The starting design is a 114-residue nanobody (VHH) modelled against a YCII-related domain-containing protein. It sits on a mostly helical surface of the target, which it meets with its three CDR loops and part of its framework. The structures and binding effects described here are all computed, and none of the designs has been made or assayed.

Target sequence: MFIANLKYKKSLEEVNKVLESHLEYLDKYYKKGKFICSGRRFFPEMGGIILFNSDNLEEAKKIMYEDPFYTEEIADYEIIEFEAKIYDEKFSDFLISK

Starting design: QVQLVESGGGLVQAGGSLRLSCAASGSISDFILLGWYRQAPGKQRELVAAISFLKVPTYADSVKGRFTLSRDNAKNTVYLQMNSLKPEDTAVYYCNVWLRRGYWGQGTQVTVSS

A model of the two together, with the target as the first chain:
Amino acid sequence: MFIANLKYKKSLEEVNKVLESHLEYLDKYYKKGKFICSGRRFFPEMGGIILFNSDNLEEAKKIMYEDPFYTEEIADYEIIEFEAKIYDEKFSDFLISK
Amino acid sequence: QVQLVESGGGLVQAGGSLRLSCAASGSISDFILLGWYRQAPGKQRELVAAISFLKVPTYADSVKGRFTLSRDNAKNTVYLQMNSLKPEDTAVYYCNVWLRRGYWGQGTQVTVSS
Repeated sequence: MFIANLKYKKSLEEVNKVLESHLEYLDKYYKKGKFICSGRRFFPEMGGIILFNSDNLEEAKKIMYEDPFYTEEIADYEIIEFEAKIYDEKFSDFLISK
Repeated sequence: QVQLVESGGGLVQAGGSLRLSCAASGSISDFILLGWYRQAPGKQRELVAAISFLKVPTYADSVKGRFTLSRDNAKNTVYLQMNSLKPEDTAVYYCNVWLRRGYWGQGTQVTVSS
């Protein structure tokens, strides 16, 4: 299971110009069952977070490199792989790789 | 499913004004993105005006100072006031609304005659 930490490196105006394309990209991967949750990161600084499933780190990187925020240099990406060992019962449906 | 109904397009002479409306079938108060895009024949769709949850409005350079994005949350409606229209503004205009999902209007034709 993966987390992508996105750190904005351009102004919020530049973010907004690419935001629709980014939302279409997110919708694509939600429909594929890969993305679980995403939103605005407030701390340590303004950015984004994507929680997602991928088969391995190489596929995870490939998925992140498709993001319009990556290709338009809107954000820097930190990819974190972790194992979901302890979780709420309502979360269990997201542990199935697609 | 949210439905979008666009209105206010048509034919206008250069220097004229139009107001586009996009009525949503549900609440827009928790929006991620509200905006207007346009596509001229043989061109790619381009941003005209948008506001995101980041609360910063963005306009294309070509329309800045002439077009104004606004909304009425009570009516679940997004507006585009277009002033000082030019022939190069001729395009199909699309409303785009992102709530939890993205919705596009059917498009409304704006034609500006010289």

Residues are numbered sequentially along each chain, not by an antibody scheme. In the binder's CDR2, Ser52, Thr58 and the backbone of Val56 form hydrogen bonds with target Asn16. Binder Leu54 and Val56 lie against target Leu12, and binder Phe53 against target Arg40. Ile32 and Leu33 of CDR1 join Trp98 of CDR3 around target Leu23, while binder Arg101 sits near the like charge of target Lys31. From the framework, Leu47 meets target Lys17, and Tyr37, Arg45 and Trp104 gather at target Glu20.

Round 1 introduces Ser52Tyr into the binder, a change predicted to diminish binding. The small serine forms a hydrogen bond with target Asn16, whereas the tyrosine cannot be placed reliably. Its ring may be too large for the site, though there is no dependable structure to confirm this. The starting sequence remains the working design.

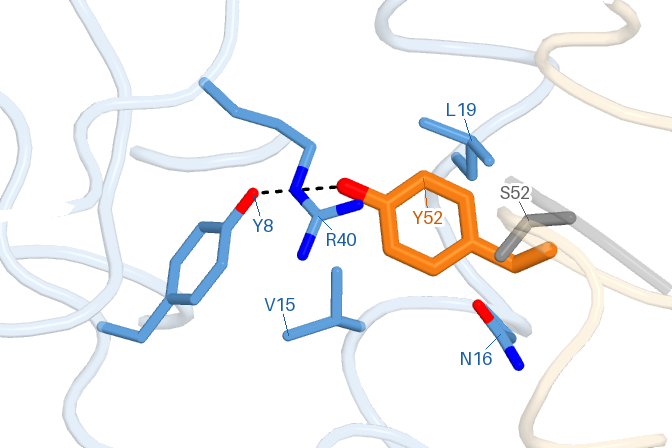
Ser52Tyr near target Tyr8, Val15, Asn16, Leu19 and Arg40, with the old side chain in gray, the new one in orange and target residues in blue. The close-ups each come from a single predicted structure, whose polar contacts are dashed; a bond that most other predictions lack is treated as absent in the text.

In round 2, Leu54Met is predicted to be neutral. Both side chains rest against target Leu12 from this CDR2 position, so the flexible methionine appears to supply much the same hydrophobic contact as leucine. Leu54 is retained.

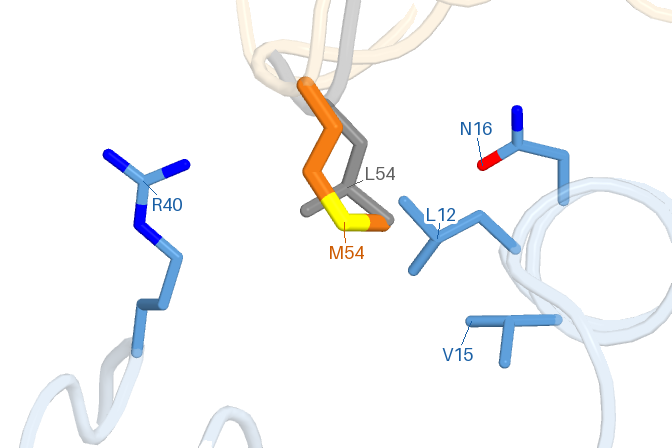
Leu54Met with target Leu12, Val15, Asn16 and Arg40.

Pro57Phe, in round 3, is favored by the calculation. The CDR2 proline has no lasting contact with the target, and the phenylalanine only grazes target Glu13. The gains appear in its neighbors: binder Leu54 reaches target Arg40, binder Val56 meets target Glu13, and binder Thr58 forms a hydrogen bond to the Glu13 backbone. Because proline restricts backbone geometry, its removal may let the loop settle more closely against the helix. Phe57 enters the working design.

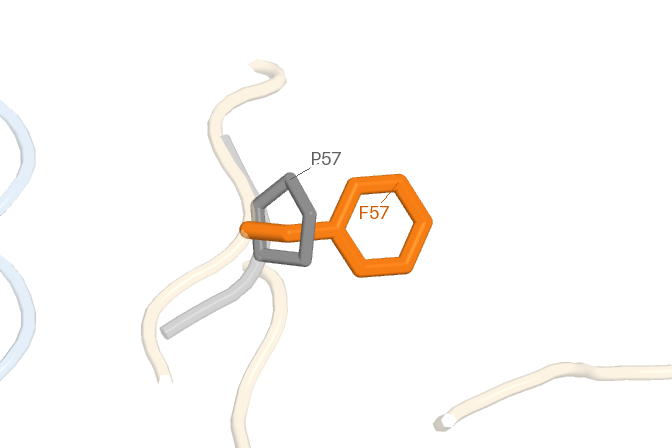
Pro57Phe in the binder, with no target residue near enough to be drawn.

Round 4 tests Leu33Met, and predicted binding is reduced. The CDR1 leucine lies against target Glu20 and Leu23, and methionine keeps both while extending to Leu19. The contacts alone do not explain the loss, although ordering a more flexible side chain may carry a cost. The change is dropped.

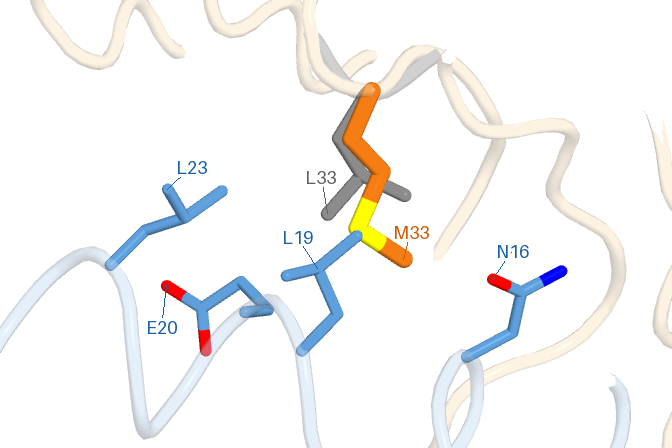
Leu33Met with target Asn16, Leu19, Glu20 and Leu23.

Leu33Phe, in round 5, is predicted to boost binding. The ring keeps the contact with target Glu20 and exchanges Leu23 for Leu19, which binder Phe53 now touches as well. Methionine also reaches Leu19, so that contact is unlikely to be the whole explanation. A rigid, flat side chain may simply fit this part of the helix better. The working design now carries Phe33 and Phe57.

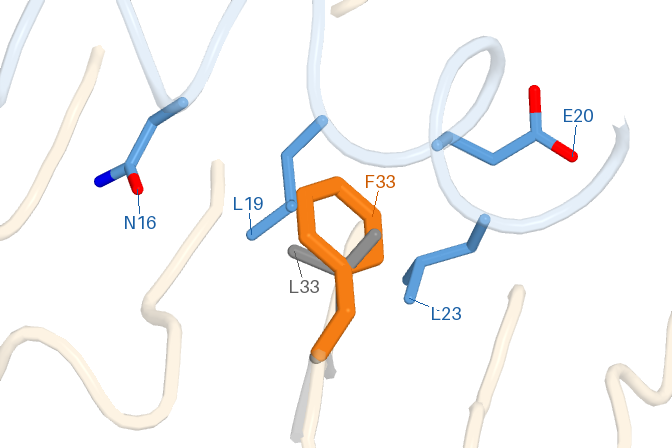
Leu33Phe with target Asn16, Leu19, Glu20 and Leu23.

In round 6, Tyr59Arg is strongly disfavored by the calculation. The tyrosine, at the edge of CDR2, makes only glancing contact with target Glu13, and arginine brushes Glu13 and Lys17. Such marginal contacts do not account for so large an effect. A positive charge near Lys17 or the loss of aromatic support within the binder could contribute. Tyr59 stays.

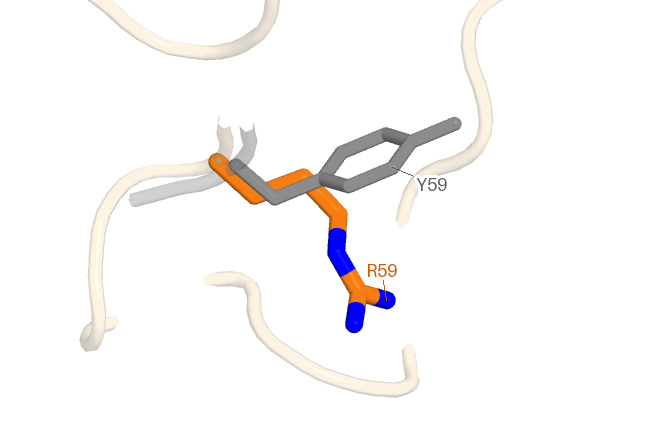
Tyr59Arg in the binder, with no target residue within drawing distance.

Round 7 brings Thr58Asp, which is predicted to be highly deleterious. The CDR2 threonine forms hydrogen bonds with target Asn16 and the backbone of Glu13, and it fits against Glu13, Asn16 and Lys17. No reliable placement emerges for aspartate. A carboxylate cannot donate a hydrogen bond as the hydroxyl does, and it may also be repelled by Glu13. The working design keeps Thr58.

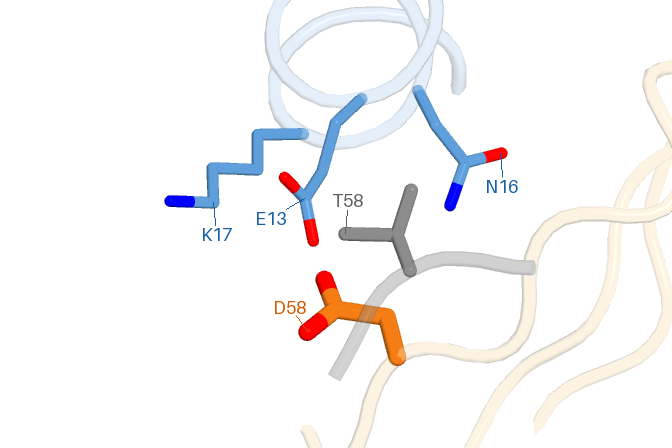
Thr58Asp with target Glu13, Asn16 and Lys17.

With Trp98Arg in round 8, predicted binding is sharply reduced. The CDR3 tryptophan spreads across target Leu23, Glu24 and Asp27. Arginine keeps the Leu23 contact and forms a salt bridge with Asp27, but it leaves Glu24, and binder Leu54 separates from target Arg40. Although these acidic residues would seem to suit a positive charge, the ion pair apparently cannot replace the broad surface of the indole ring. The change is not kept.

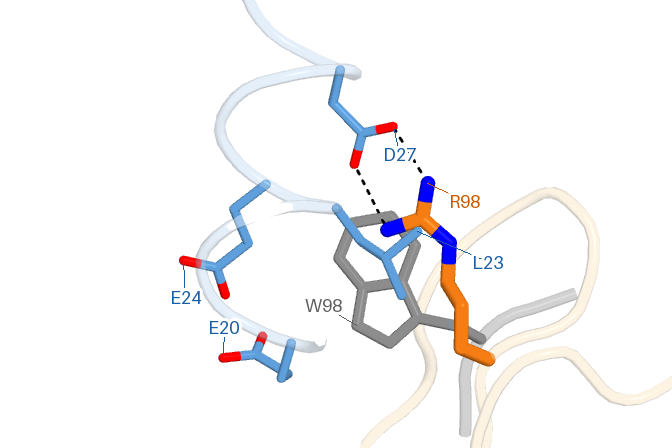
Trp98Arg with target Glu20, Leu23, Glu24 and Asp27.

Phe53Leu, in round 9, leaves predicted binding essentially unchanged. The CDR2 phenylalanine touches target Leu19 and Arg40. Leucine gives up Leu19 but stays against Arg40 and adds a backbone hydrogen bond to it, while binder Leu54 gains contact with target Met46. These gains and losses plausibly cancel, and Phe53 remains.

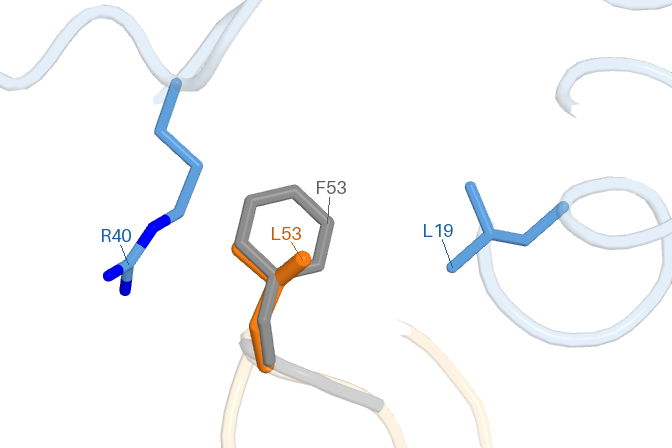
Phe53Leu with target Leu19 and Arg40.

In round 10, Leu54Ile is predicted to diminish binding greatly. In the working design, leucine contacts target Leu12, Val15 and Arg40. Isoleucine loses Val15, and neighboring binder Phe53 loses target Leu19. The two isomers are equal in size and both hydrophobic, which points to shape: branching next to the backbone may keep the side chain from reaching fully into the site. Leucine is retained.

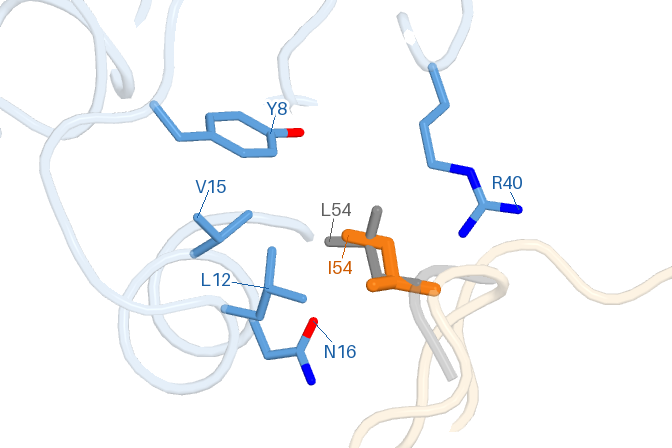
Leu54Ile with target Tyr8, Leu12, Val15, Asn16 and Arg40.

The calculation disfavors Thr58Ser in round 11. Serine preserves the hydrogen bonds to target Asn16 and the Glu13 backbone, but it lacks threonine's close packing with Glu13, Asn16 and Lys17. Since the residues differ only by a methyl group, that group appears to contribute in its own right, perhaps by filling space against the helix. The working design is unaltered.

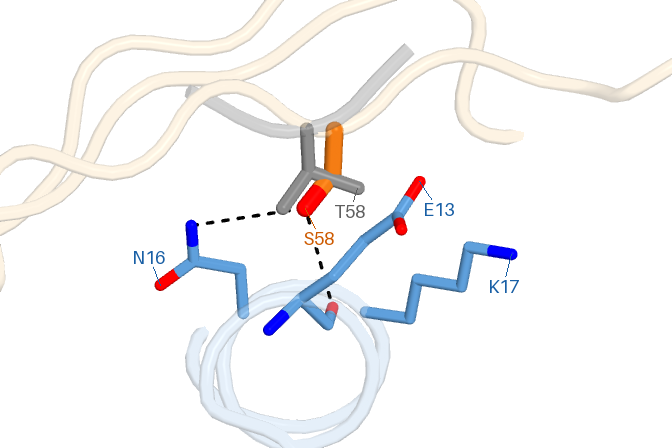
Thr58Ser with target Glu13, Asn16 and Lys17.

Round 12 tests Thr58His, which is predicted to be strongly deleterious. Histidine still lies against target Glu13 and Lys17, but threonine's hydrogen bonds disappear, as does the contact between binder Leu54 and target Arg40. The imidazole can form hydrogen bonds in principle, yet it is probably too bulky to put a donor where the hydroxyl sits. Thr58 again stays.

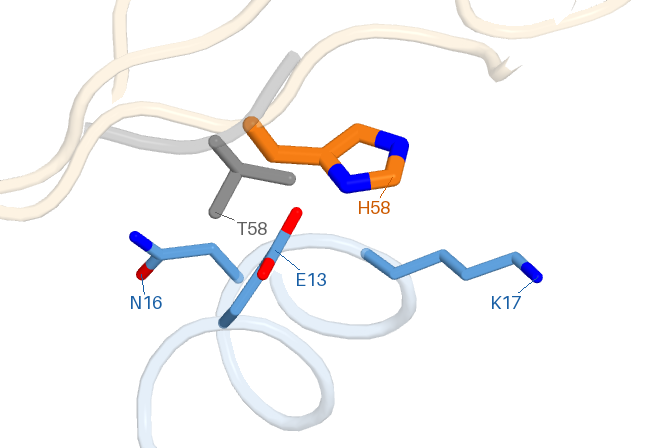
Thr58His with target Glu13, Asn16 and Lys17.

Leu54Phe, in round 13, is predicted to be beneficial. Phenylalanine keeps leucine's contacts with target Leu12, Val15 and Arg40, and extends to Tyr8 on a strand and Met46 in a loop. The ring seems to fill a largely hydrophobic recess beside the helix more completely than leucine, methionine or isoleucine. Binder Phe53 gains a backbone hydrogen bond to target Arg40 while losing Leu19, and binder Trp98 loses target Asp27. Phe54 joins Phe33 and Phe57 in the working design.

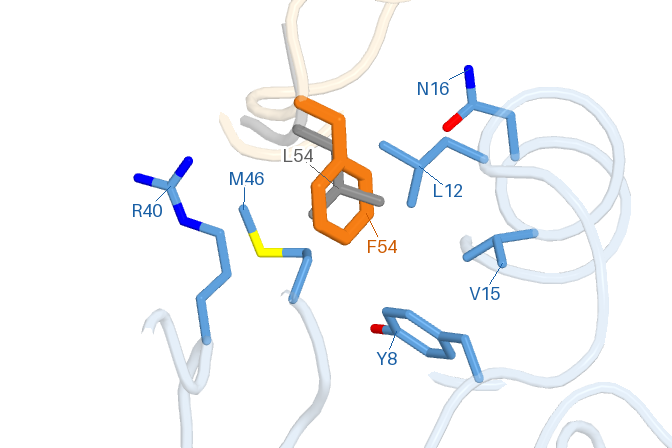
Leu54Phe with target Tyr8, Leu12, Val15, Asn16, Arg40 and Met46.

In round 14, Ser52Gln greatly reduces predicted binding. Serine forms a hydrogen bond with target Asn16, but the position of glutamine is uncertain, as with tyrosine earlier. Both replacements can form hydrogen bonds and both are larger than serine, which suggests that space is limiting here. The change is discarded.

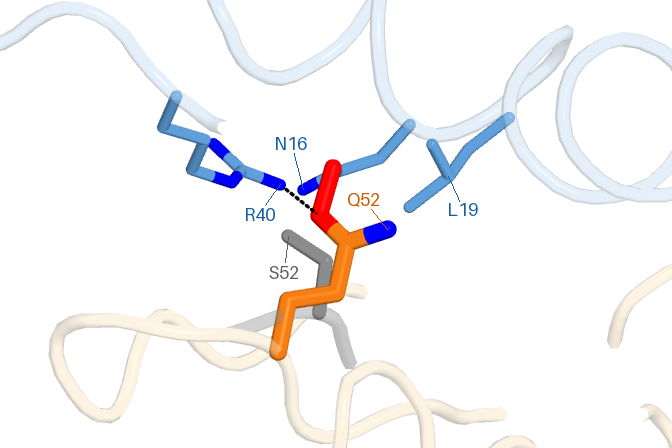
Ser52Gln with target Asn16, Leu19 and Arg40.

Val56Asn, in round 15, is disfavored by the calculation. Asparagine retains valine's backbone hydrogen bond to target Asn16 and its contact with Leu12, but no longer meets Glu13. A polar amide is probably a poorer partner than valine for the nonpolar surface around Leu12. Binder Arg101 is no longer close to target Lys31, but any relief of repulsion appears insufficient to compensate. Val56 is kept.

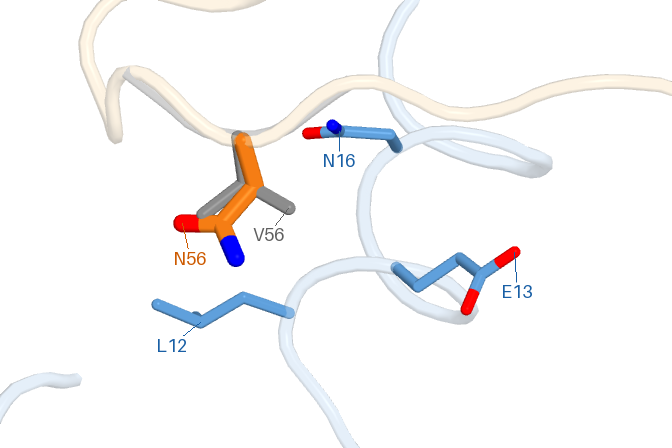
Val56Asn with target Leu12, Glu13 and Asn16.

Round 16 repeats Thr58Asp, now in the presence of Phe54, and it is again predicted to diminish binding severely. This time aspartate can be placed, and it touches only target Lys17, with none of threonine's hydrogen bonds. Binder Trp98 regains target Asp27, but binder Tyr37 and Val56 lose target Glu20 and Leu12, respectively. The pattern suggests that a carboxylate here disturbs the fit well beyond its own site. Threonine is retained.

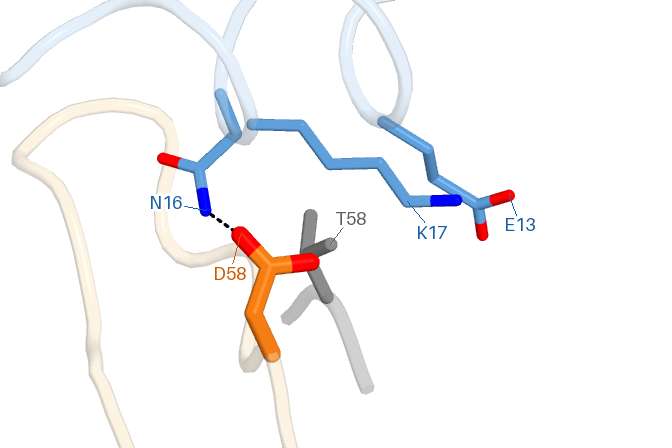
Thr58Asp in the Phe54 design, with target Glu13, Asn16 and Lys17.

In round 17, Asn96Tyr is predicted to be highly deleterious. The CDR3 asparagine scarcely reaches target Glu20, whereas tyrosine rests against it and forms a hydrogen bond with Glu24. Binder Phe33 also gains target Asn16, and binder Trp98 gains target Asp27. These added contacts leave the outcome unexplained, although accommodating the large ring could strain the binder or the interface. Asn96 remains.

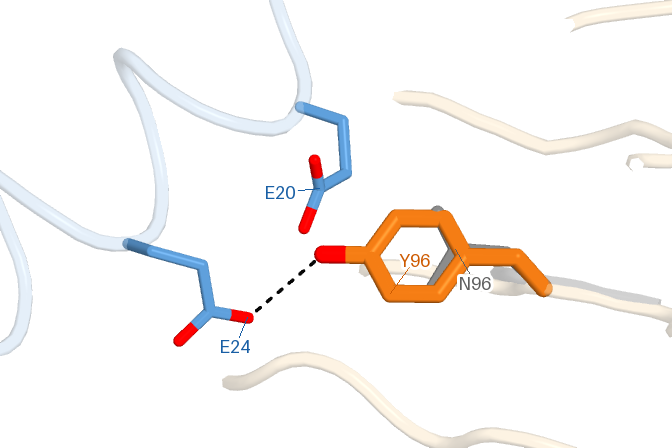
Asn96Tyr with target Glu20 and Glu24.

The best design overall is the one from round 13, which combines Leu33Phe, Leu54Phe and Pro57Phe. Its predicted binding is much improved over the start, and its interface is modelled with confidence.

Final design: QVQLVESGGGLVQAGGSLRLSCAASGSISDFIFLGWYRQAPGKQRELVAAISFFKVFTYADSVKGRFTLSRDNAKNTVYLQMNSLKPEDTAVYYCNVWLRRGYWGQGTQVTVSS

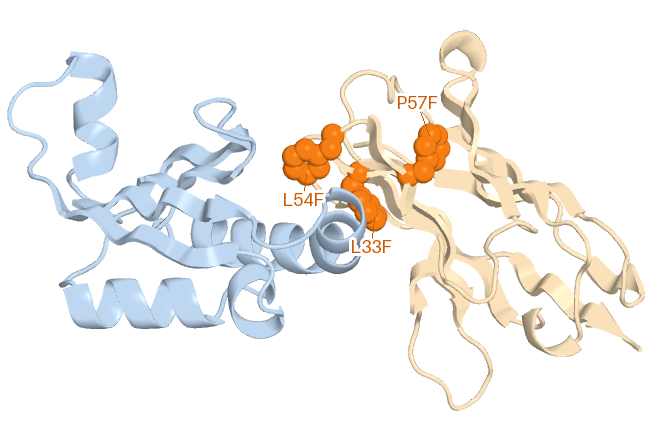
The whole final complex, with the target in pale blue, the binder in pale orange and the changed side chains Phe33, Phe54 and Phe57 as orange spheres.

The final interface preserves the hydrogen bonds around target Asn16, but some framework contacts differ from the start. Binder Lys64 forms a salt bridge with target Glu13, while the initial salt bridge from binder Arg45 to target Glu20 and the hydrogen bond from binder Trp104 to target Glu24 are absent. These shifts cannot be assigned to a particular change.

For this target, the predictions favor a binder with a compact polar center flanked by aromatic side chains. The center is binder Ser52, Thr58 and the Val56 backbone, all directed at target Asn16. Position 52 appears to need a small residue, position 58 both the hydroxyl and the methyl of threonine, and position 56 a nonpolar side chain beside target Leu12. Around them, the calculation prefers Phe54 among target Tyr8, Leu12, Val15, Arg40 and Met46, Phe33 against target Leu19 and Glu20, and Trp98 across target Leu23 and Glu24. Phenylalanine is preferred to proline at binder position 57, probably through its effect on the loop, and position 53 accepts either phenylalanine or leucine.

The predictions argue against larger residues at binder positions 52 and 96, aspartate, histidine or serine at 58, isoleucine at 54, methionine at 33, asparagine at 56, and arginine in place of the aromatic rings at 59 and 98. An added contact or salt bridge does not by itself improve predicted binding, and the favored changes are those that improve the fit while leaving the hydrogen bonds to target Asn16 intact.